# Fitting a helical minibinder to a surface loop of EngB

An exposed loop poses two chemical problems at once. Its nonpolar side chains offer surface to bury, but its backbone carries polar groups that lose their water when covered and are best given new hydrogen-bond partners. The site here is such a loop, with the strands beside it, on the probable bacterial GTP-binding protein EngB. Nothing was tested at the bench: all structures and binding outcomes are a model's predictions.

Target sequence: MIIKSAEFVTSAVKPSQYPLAVLPEVAFAGRSNVGKSSLINTLLNRKRLVKTSSTPGRTQLINFFNINEAFFFVDIPGYGYARVPMAVKKKWGPMIETYITTRKTLKGVVLILDIRRIPGPEEMNMIDWLRHHDIPSVSVLTKSDKLSRSKQQKQLIKITNTLSANKDHFILFSAKSRQGKEKVWSAVKKLIF

Starting binder sequence: QLSDEARAFRAFLQEALRVLRSGEATDAHRKLIRALLKKYAGVTGITEEMRRMRAEVRRRLAQ

The predicted pose of the binder on its target:
Amino acid sequence: MIIKSAEFVTSAVKPSQYPLAVLPEVAFAGRSNVGKSSLINTLLNRKRLVKTSSTPGRTQLINFFNINEAFFFVDIPGYGYARVPMAVKKKWGPMIETYITTRKTLKGVVLILDIRRIPGPEEMNMIDWLRHHDIPSVSVLTKSDKLSRSKQQKQLIKITNTLSANKDHFILFSAKSRQGKEKVWSAVKKLIF
Amino acid sequence: QLSDEARAFRAFLQEALRVLRSGEATDAHRKLIRALLKKYAGVTGITEEMRRMRAEVRRRLAQ
Repeated sequence: MIIKSAEFVTSAVKPSQYPLAVLPEVAFAGRSNVGKSSLINTLLNRKRLVKTSSTPGRTQLINFFNINEAFFFVDIPGYGYARVPMAVKKKWGPMIETYITTRKTLKGVVLILDIRRIPGPEEMNMIDWLRHHDIPSVSVLTKSDKLSRSKQQKQLIKITNTLSANKDHFILFSAKSRQGKEKVWSAVKKLIF
Repeated sequence: QLSDEARAFRAFLQEALRVLRSGEATDAHRKLIRALLKKYAGVTGITEEMRRMRAEVRRRLAQ
């Protein structure tokens, strides 16, 4: 994918704040600090376009980015972020459910998982929401450079079984080495086109 | 009878008016609406209704 432009558009917590529903979009979802911002920035050949979730309260919004004036990338705030007030935590689920159920231009979701962790209830809940609403998804296993090839295959089998998914659903990725970048782009293009 | 581009322009105008009439249009909405008006500046085969919608969008942006 050739990136001609990539610009932040707006942040949103409710539908009235979503950008005009005139371009297709793909959303990125995952636990806080799973490497979601690094993945998006690597895909876009940018260093700091998408900010990390290390600052409390700053990444609890849905963030929209206009790519090549042709589609949006949507950065869904990370779940499991322990440093936010309980009132904010209570609003995260309904905010994301509202986005998924009402955003007509949403074409799919990229689920970001750390290859070193087994998916838990929050990941299963997200998958259940997507299946219920017929929203396509692809999963990206980040931080693959942290494991040997043998351990990568071991973890892939465990994660595949936990999510009841096909092996081909998963793309191994490393922001450090850029492993998997083109494969992720191929999957994203299939979701949009 | 509308071309694909004219159809896309009509959909944009309808969505822009929905947002501008809501009373909740943000600066980000207004910026994107201006950019898309520029993108579609050369569109042909638009209807009189589309011309009236475009004029109203421009008028609301000036507010």

The binder has 63 residues and meets the target mainly through its first two helices. Its Phe12, Glu15, Val19, Leu32 and Ile33 gather around the target's Leu20. Binder Glu15 also rests against target Val22 and hydrogen-bonds to the backbone of target Ala21. Binder His29 lies against target Gln17 and Pro19 and hydrogen-bonds to the backbone of target Tyr18, while binder Glu24, in the loop between the helices, touches target Ser16.

Each trial mutates the template, meaning the best design so far, and is compared with it. Mutated positions always belong to the binder.

## Trial 1: Glu15 to Lys

Changing Glu15 to Lys in the first helix makes predicted binding much weaker. The glutamate lies along target Leu20 and Val22 and bonds to the Ala21 backbone, whereas the lysine variant cannot be placed reliably on the target. A carboxylate can accept a hydrogen bond from a backbone NH and a lysine ammonium group cannot, which may explain the loss.

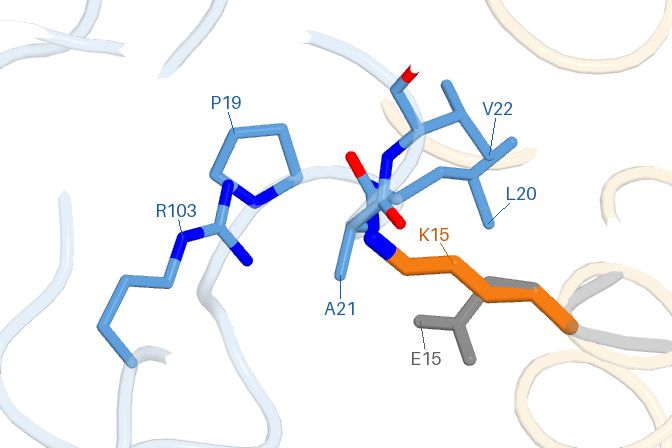
Glu15 to Lys, overlaid on the template's pose near target Leu20, Ala21 and Val22, with the old side chain in gray, the new one in orange and target residues in blue. Throughout, dashed lines are the polar contacts of just the one model drawn; the text follows the consensus of the predictions, so the two can differ.

## Trial 2: His29 to Arg

With His29 mutated to Arg in the second helix, predicted binding is far weaker. The histidine ring fits against target Gln17 and Pro19 while bonding to the Tyr18 backbone. No dependable arrangement emerges for the arginine variant. Its longer, positively charged side chain is probably hard to house so close to the loop.

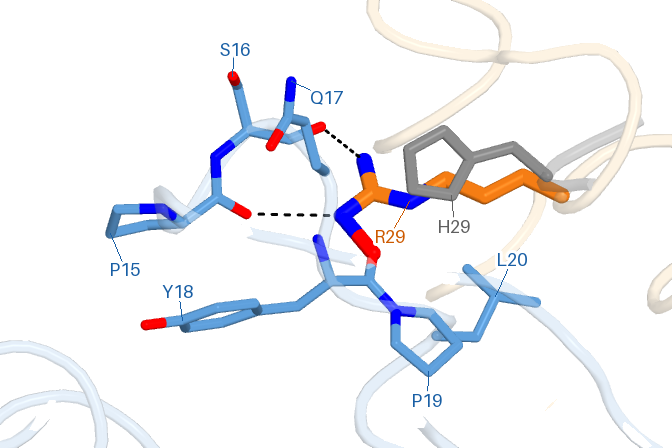
His29 to Arg, beside target Gln17, Tyr18, Pro19 and Leu20.

## Trial 3: Leu36 to Gln

Mutating Leu36 to Gln weakens predicted binding. This second-helix leucine only grazes target Leu20 and Val22, yet with glutamine the position of the binder becomes uncertain. The leucine may complete a nonpolar rim around those residues, or support the binder's own helix packing, in a way an amide cannot.

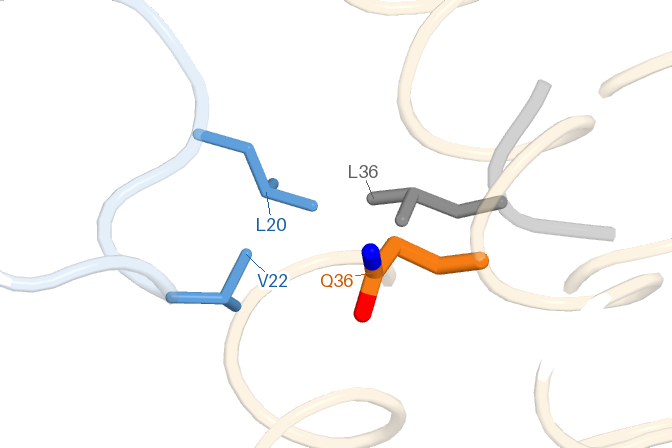
Leu36 to Gln, with target Leu20 and Val22.

## Trial 4: Ala35 to Arg

Ala35 to Arg gives stronger predicted binding. The alanine, on the second helix, makes no lasting contact with the target. Arginine reaches a neighboring strand and forms a salt bridge with target Glu7. The gain plausibly comes from adding a charge pair at the edge of the site, where both partners can stay partly hydrated. Arg35 enters the template.

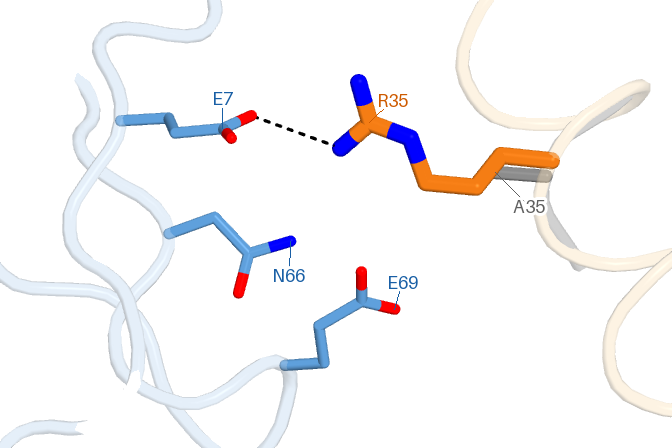
Ala35 to Arg, with target Glu7, Asn66 and Glu69.

## Trial 5: Arg35 to His

When Arg35 becomes His, predicted binding is about the same. The salt bridge to target Glu7 gives way to a hydrogen bond with target Glu69. This suggests that either acidic residue can serve as a partner for a polar side chain at this position. The template keeps arginine.

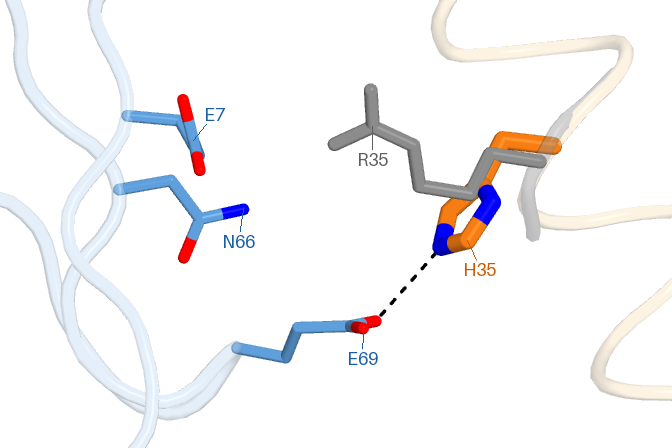
Arg35 to His, with target Glu7, Asn66 and Glu69.

## Trial 6: Leu32 to Ile

Replacing Leu32 with Ile leaves predicted binding much weaker. The leucine, in the second helix, presses against target Leu20, and the isoleucine variant has no well-defined bound position. Since the two side chains are isomers, shape is the likely cause. Isoleucine branches at the beta carbon, which puts bulk next to the backbone and suits a helix less well.

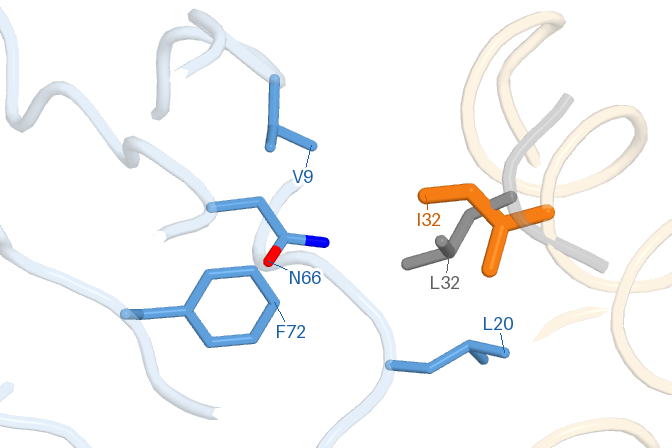
Leu32 to Ile, among target Val9, Leu20, Asn66 and Phe72.

## Trial 7: His29 to Leu

His29 to Leu leaves predicted binding essentially unchanged. The binder, however, shifts on the target. Leucine retains the contact with target Pro19, gives up Gln17 and the Tyr18 backbone bond, and meets Val9 and Thr10 instead. Binder Glu24 leaves target Ser16, and binder Leu32 leaves target Leu20.

In the new arrangement, binder Arg18 hydrogen-bonds to the backbone of target Tyr18 and Pro19, though it also comes near the like charge of target Arg103. Gains and losses appear to cancel, so an unchanged outcome can conceal a rearranged interface. His29 stays in the template.

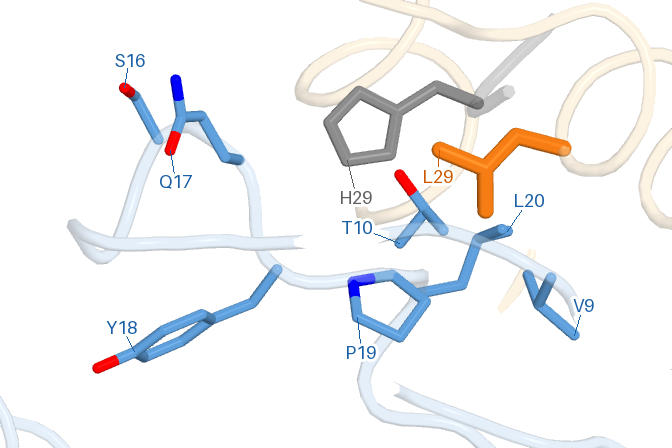
His29 to Leu, with target Val9, Thr10, Gln17, Tyr18 and Pro19.

## Trial 8: Glu15 to Asp

Shortening Glu15 to Asp makes predicted binding far weaker. In the current template, the glutamate runs along target Leu20, Ala21 and Val22 and bonds to the Ala21 backbone. With aspartate, the model finds no convincing complex. The charge is preserved, so reach probably matters too: one methylene fewer could pull the carboxylate away from its partner and reduce nonpolar contact.

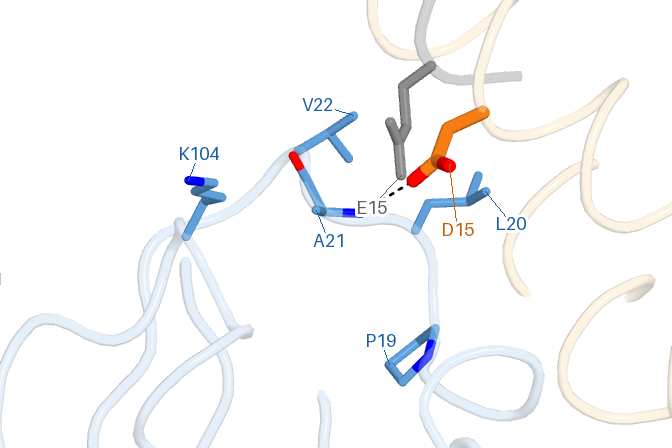
Glu15 to Asp, beside target Leu20, Ala21 and Val22.

## Trial 9: Val19 to Thr and Glu24 to Ile

Combining Val19 to Thr with Glu24 to Ile produces much weaker predicted binding. Val19, in the first helix, touches target Leu20, and Glu24 touches target Ser16. Neither new residue can be placed with confidence. Threonine brings a hydroxyl to a nonpolar contact, and isoleucine makes a charged loop position greasy. Either or both could be responsible.

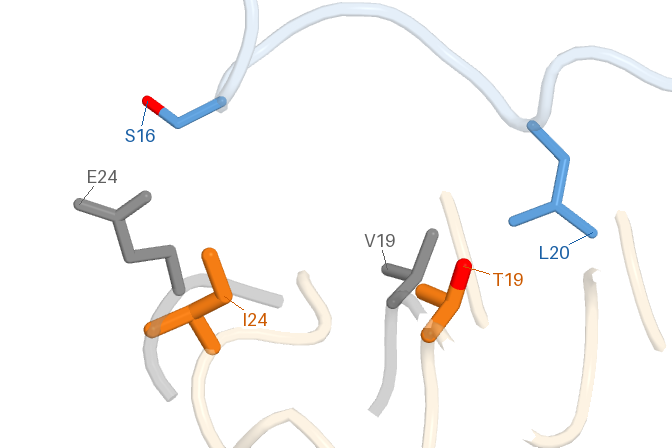
Val19 to Thr and Glu24 to Ile, with target Ser16 and Leu20.

## Trial 10: Ala28 to Phe

After Ala28 is changed to Phe, predicted binding is far weaker. The alanine, early in the second helix, just brushes target Val9 and Thr10, and the phenylalanine variant fails to settle on the target. The light contact probably marks a narrow gap, with room for a methyl group but too little for a ring.

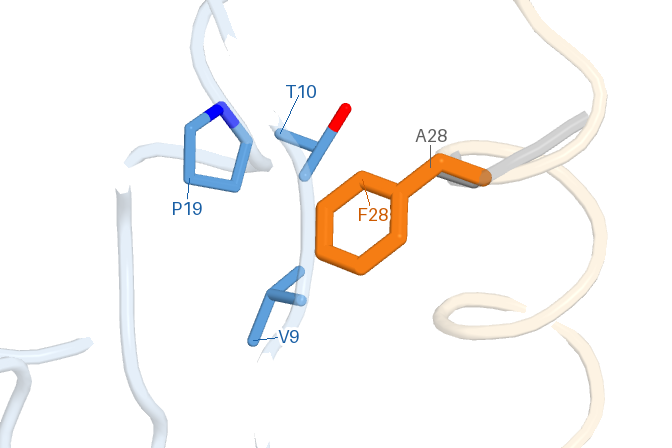
Ala28 to Phe, overlaid on the template's pose near target Val9, Thr10 and Pro19.

## Trial 11: Glu15 to Arg and Lys39 to Arg

With Glu15 to Arg and Lys39 to Arg together, predicted binding is much weaker. Glu15 holds the target's Leu20 to Val22 stretch, while Lys39, in the second helix, makes only slight contact with target Glu69. The double mutant yields no reliable placement. Losing the glutamate could be enough, given the earlier single mutations there, but the effect of Arg39 is not isolated.

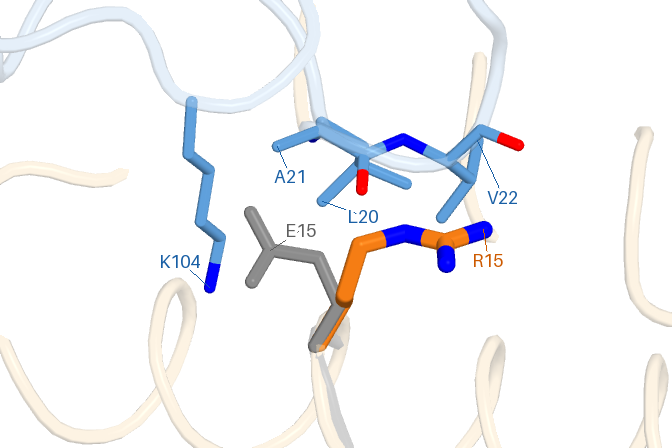
Glu15 to Arg, overlaid on the template's pose near target Leu20, Ala21, Val22 and Lys104.

## Trial 12: Thr26 to Leu

Thr26 to Leu results in weaker predicted binding. The threonine, in the binder's loop, skims target Ser16, and with leucine the bound arrangement is unclear. So faint a contact does not explain the result. Threonine often caps the start of a helix with its hydroxyl, so the cost may lie within the binder.

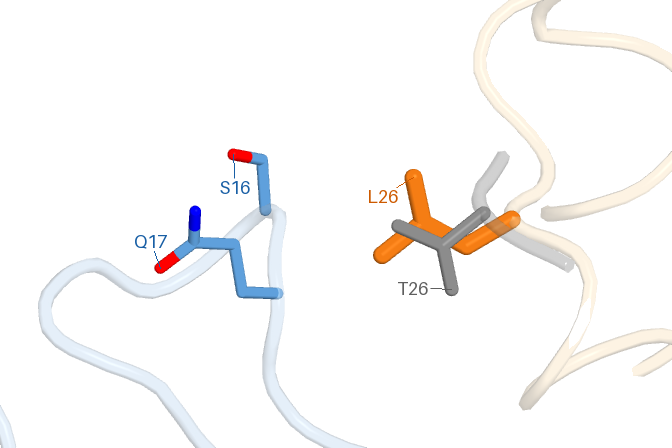
Thr26 to Leu, near target Ser16 and Gln17.

## Trial 13: Glu15 to Ser and Leu32 to Pro

Pairing Glu15 to Ser with Leu32 to Pro makes predicted binding far weaker. Both original residues contact target Leu20, and the mutant has no trustworthy position on the target. Serine is probably too short to replace the glutamate's bond to the Ala21 backbone, and proline is likely to distort the second helix. Their shares of the loss cannot be separated.

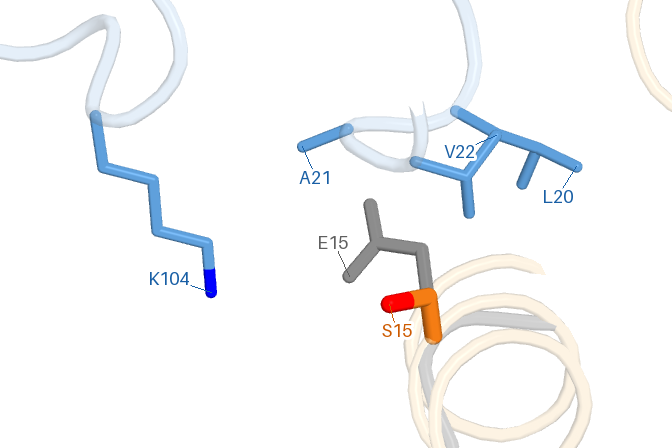
Glu15 to Ser, overlaid on the template's pose near target Leu20, Ala21 and Val22.

## Trial 14: Glu24 to Tyr

Substituting Tyr for Glu24 gives much weaker predicted binding. The glutamate leans on target Ser16, while the tyrosine variant cannot be docked with any certainty. That modest contact hardly accounts for the size of the effect. The binder's loop may rely on a flexible, charged residue here, which would also fit the earlier double mutant containing Ile24.

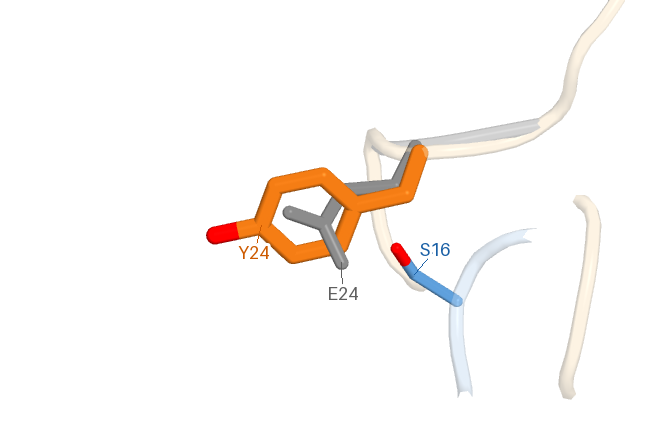
Glu24 to Tyr, overlaid on the template's pose near target Ser16.

## Trial 15: Ala16 to Val

On changing Ala16 to Val, predicted binding becomes far weaker. This first-helix alanine sits at the fringe of target Leu20, and valine leaves the complex poorly defined. The added methyl groups may crowd either Leu20 or the binder residues around it, and valine is also a poorer helix former than alanine.

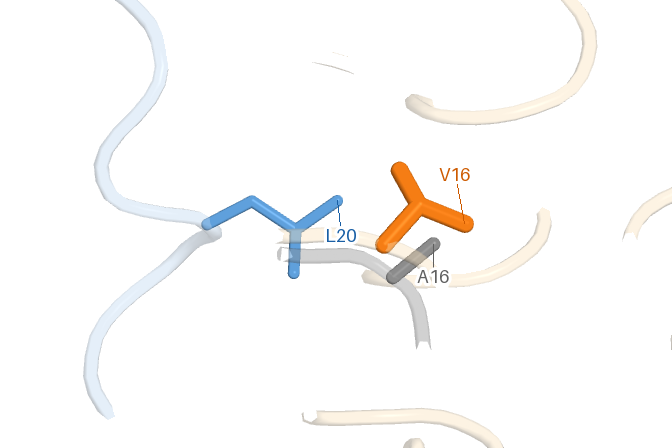
Ala16 to Val, next to target Leu20.

## Trial 16: Leu32 to Gln

Leu32 to Gln makes predicted binding much stronger. Like leucine, glutamine lies against target Leu20, but it also hydrogen-bonds to that residue's backbone. Binder His29 gains a contact with Leu20 as well.

Glutamine appears to answer both demands of the loop, with methylenes for the nonpolar surface and an amide for the backbone. Like leucine, and unlike isoleucine, it has no beta branch. The same substitution weakened predicted binding at position 36, suggesting that the amide pays off only where a partner is within reach. Gln32 joins Arg35 in the template.

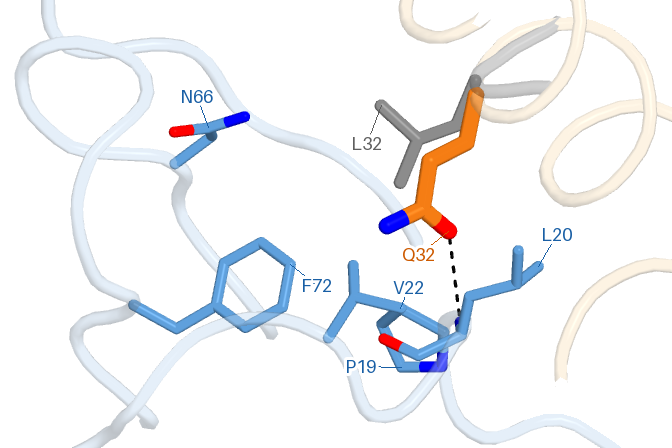
Leu32 to Gln, among target Pro19, Leu20, Val22, Asn66 and Phe72.

## Trial 17: Ala11 to Val and Leu61 to Val

With Ala11 to Val and Leu61 to Val combined, predicted binding is stronger. Ala11, in the first helix, has no persistent target contact, and valine there lightly touches target Ala21. Position 61, in the third helix, makes no steady contact before or after. These contacts explain little, and neither mutation can be credited alone. Both are carried forward.

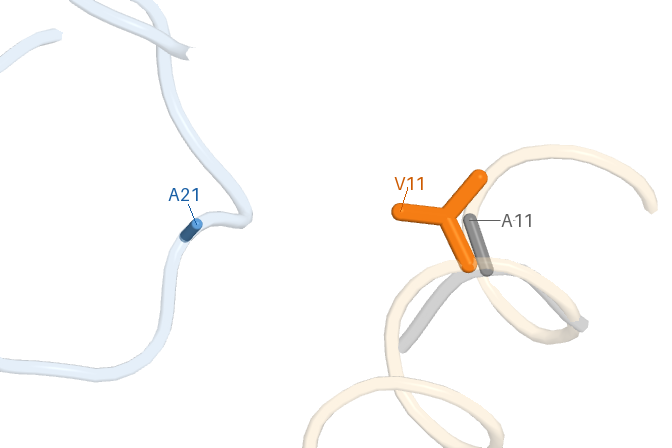
Ala11 to Val, near target Ala21.

## Trial 18: Arg10 to Gln

Mutating Arg10 to Gln makes no appreciable difference to predicted binding. Neither side chain engages the target consistently from this first-helix position, so the positive charge seems dispensable for the interface. The template retains Arg10.

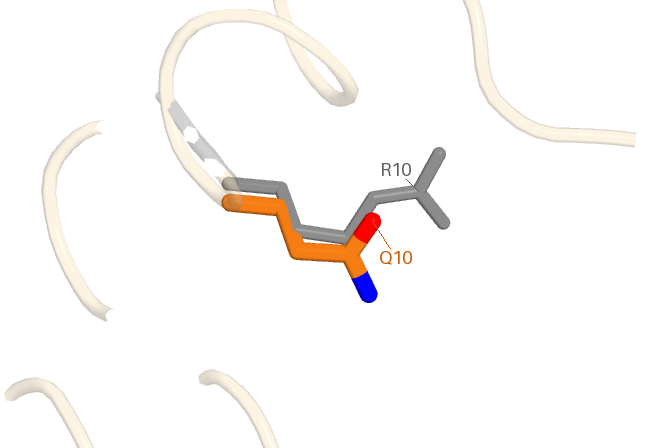
Arg10 to Gln, with no target residue close enough to be drawn.

## The resulting design

The best design is the one from trial 17, carrying Ala11 to Val, Leu32 to Gln, Ala35 to Arg and Leu61 to Val. Its predicted binding is much stronger than that of the starting binder, and its interface is modelled with confidence.

Final binder sequence: QLSDEARAFRVFLQEALRVLRSGEATDAHRKQIRRLLKKYAGVTGITEEMRRMRAEVRRRVAQ

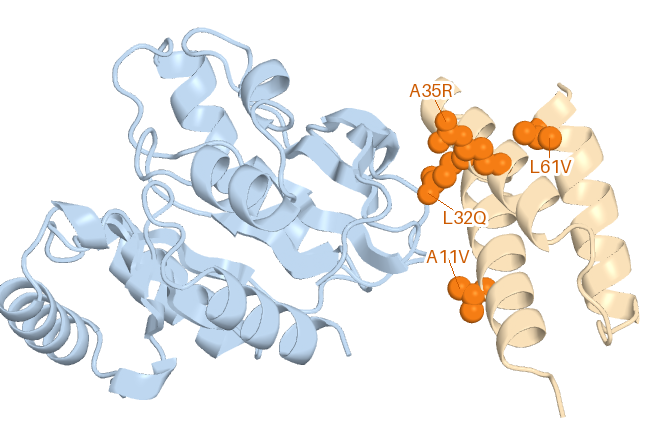
The whole final complex, with the target in pale blue, the binder in pale orange and the side chains that differ from the start as orange spheres.

## What this target wants from a binder

The predictions favor a binder that surrounds the target's Leu20 while hydrogen-bonding to the backbone of its loop. Binder Phe12 and Ile33 supply nonpolar contact, although neither was varied. Glu15, His29 and Gln32 each combine contact with Leu20 and a backbone bond, to target Ala21, Tyr18 and Leu20 respectively.

Position 15 appears to need both the carboxylate and the length of glutamate. Position 32 does best with a helix-friendly side chain ending in an amide. Position 29 accepts histidine, or leucine with a shifted binder, but not arginine. At the edge, the predictions favor a partner for the target's acidic residues at position 35, either arginine for Glu7 or histidine for Glu69. They also favor keeping binder Glu24 and Thr26 near target Ser16, and Leu36 beside target Leu20 and Val22.

The changes to avoid, by these predictions, are extra bulk at binder Ala16 or Ala28, a shorter or positive side chain at position 15, beta branching at position 32, and large hydrophobic residues at loop positions 24 and 26.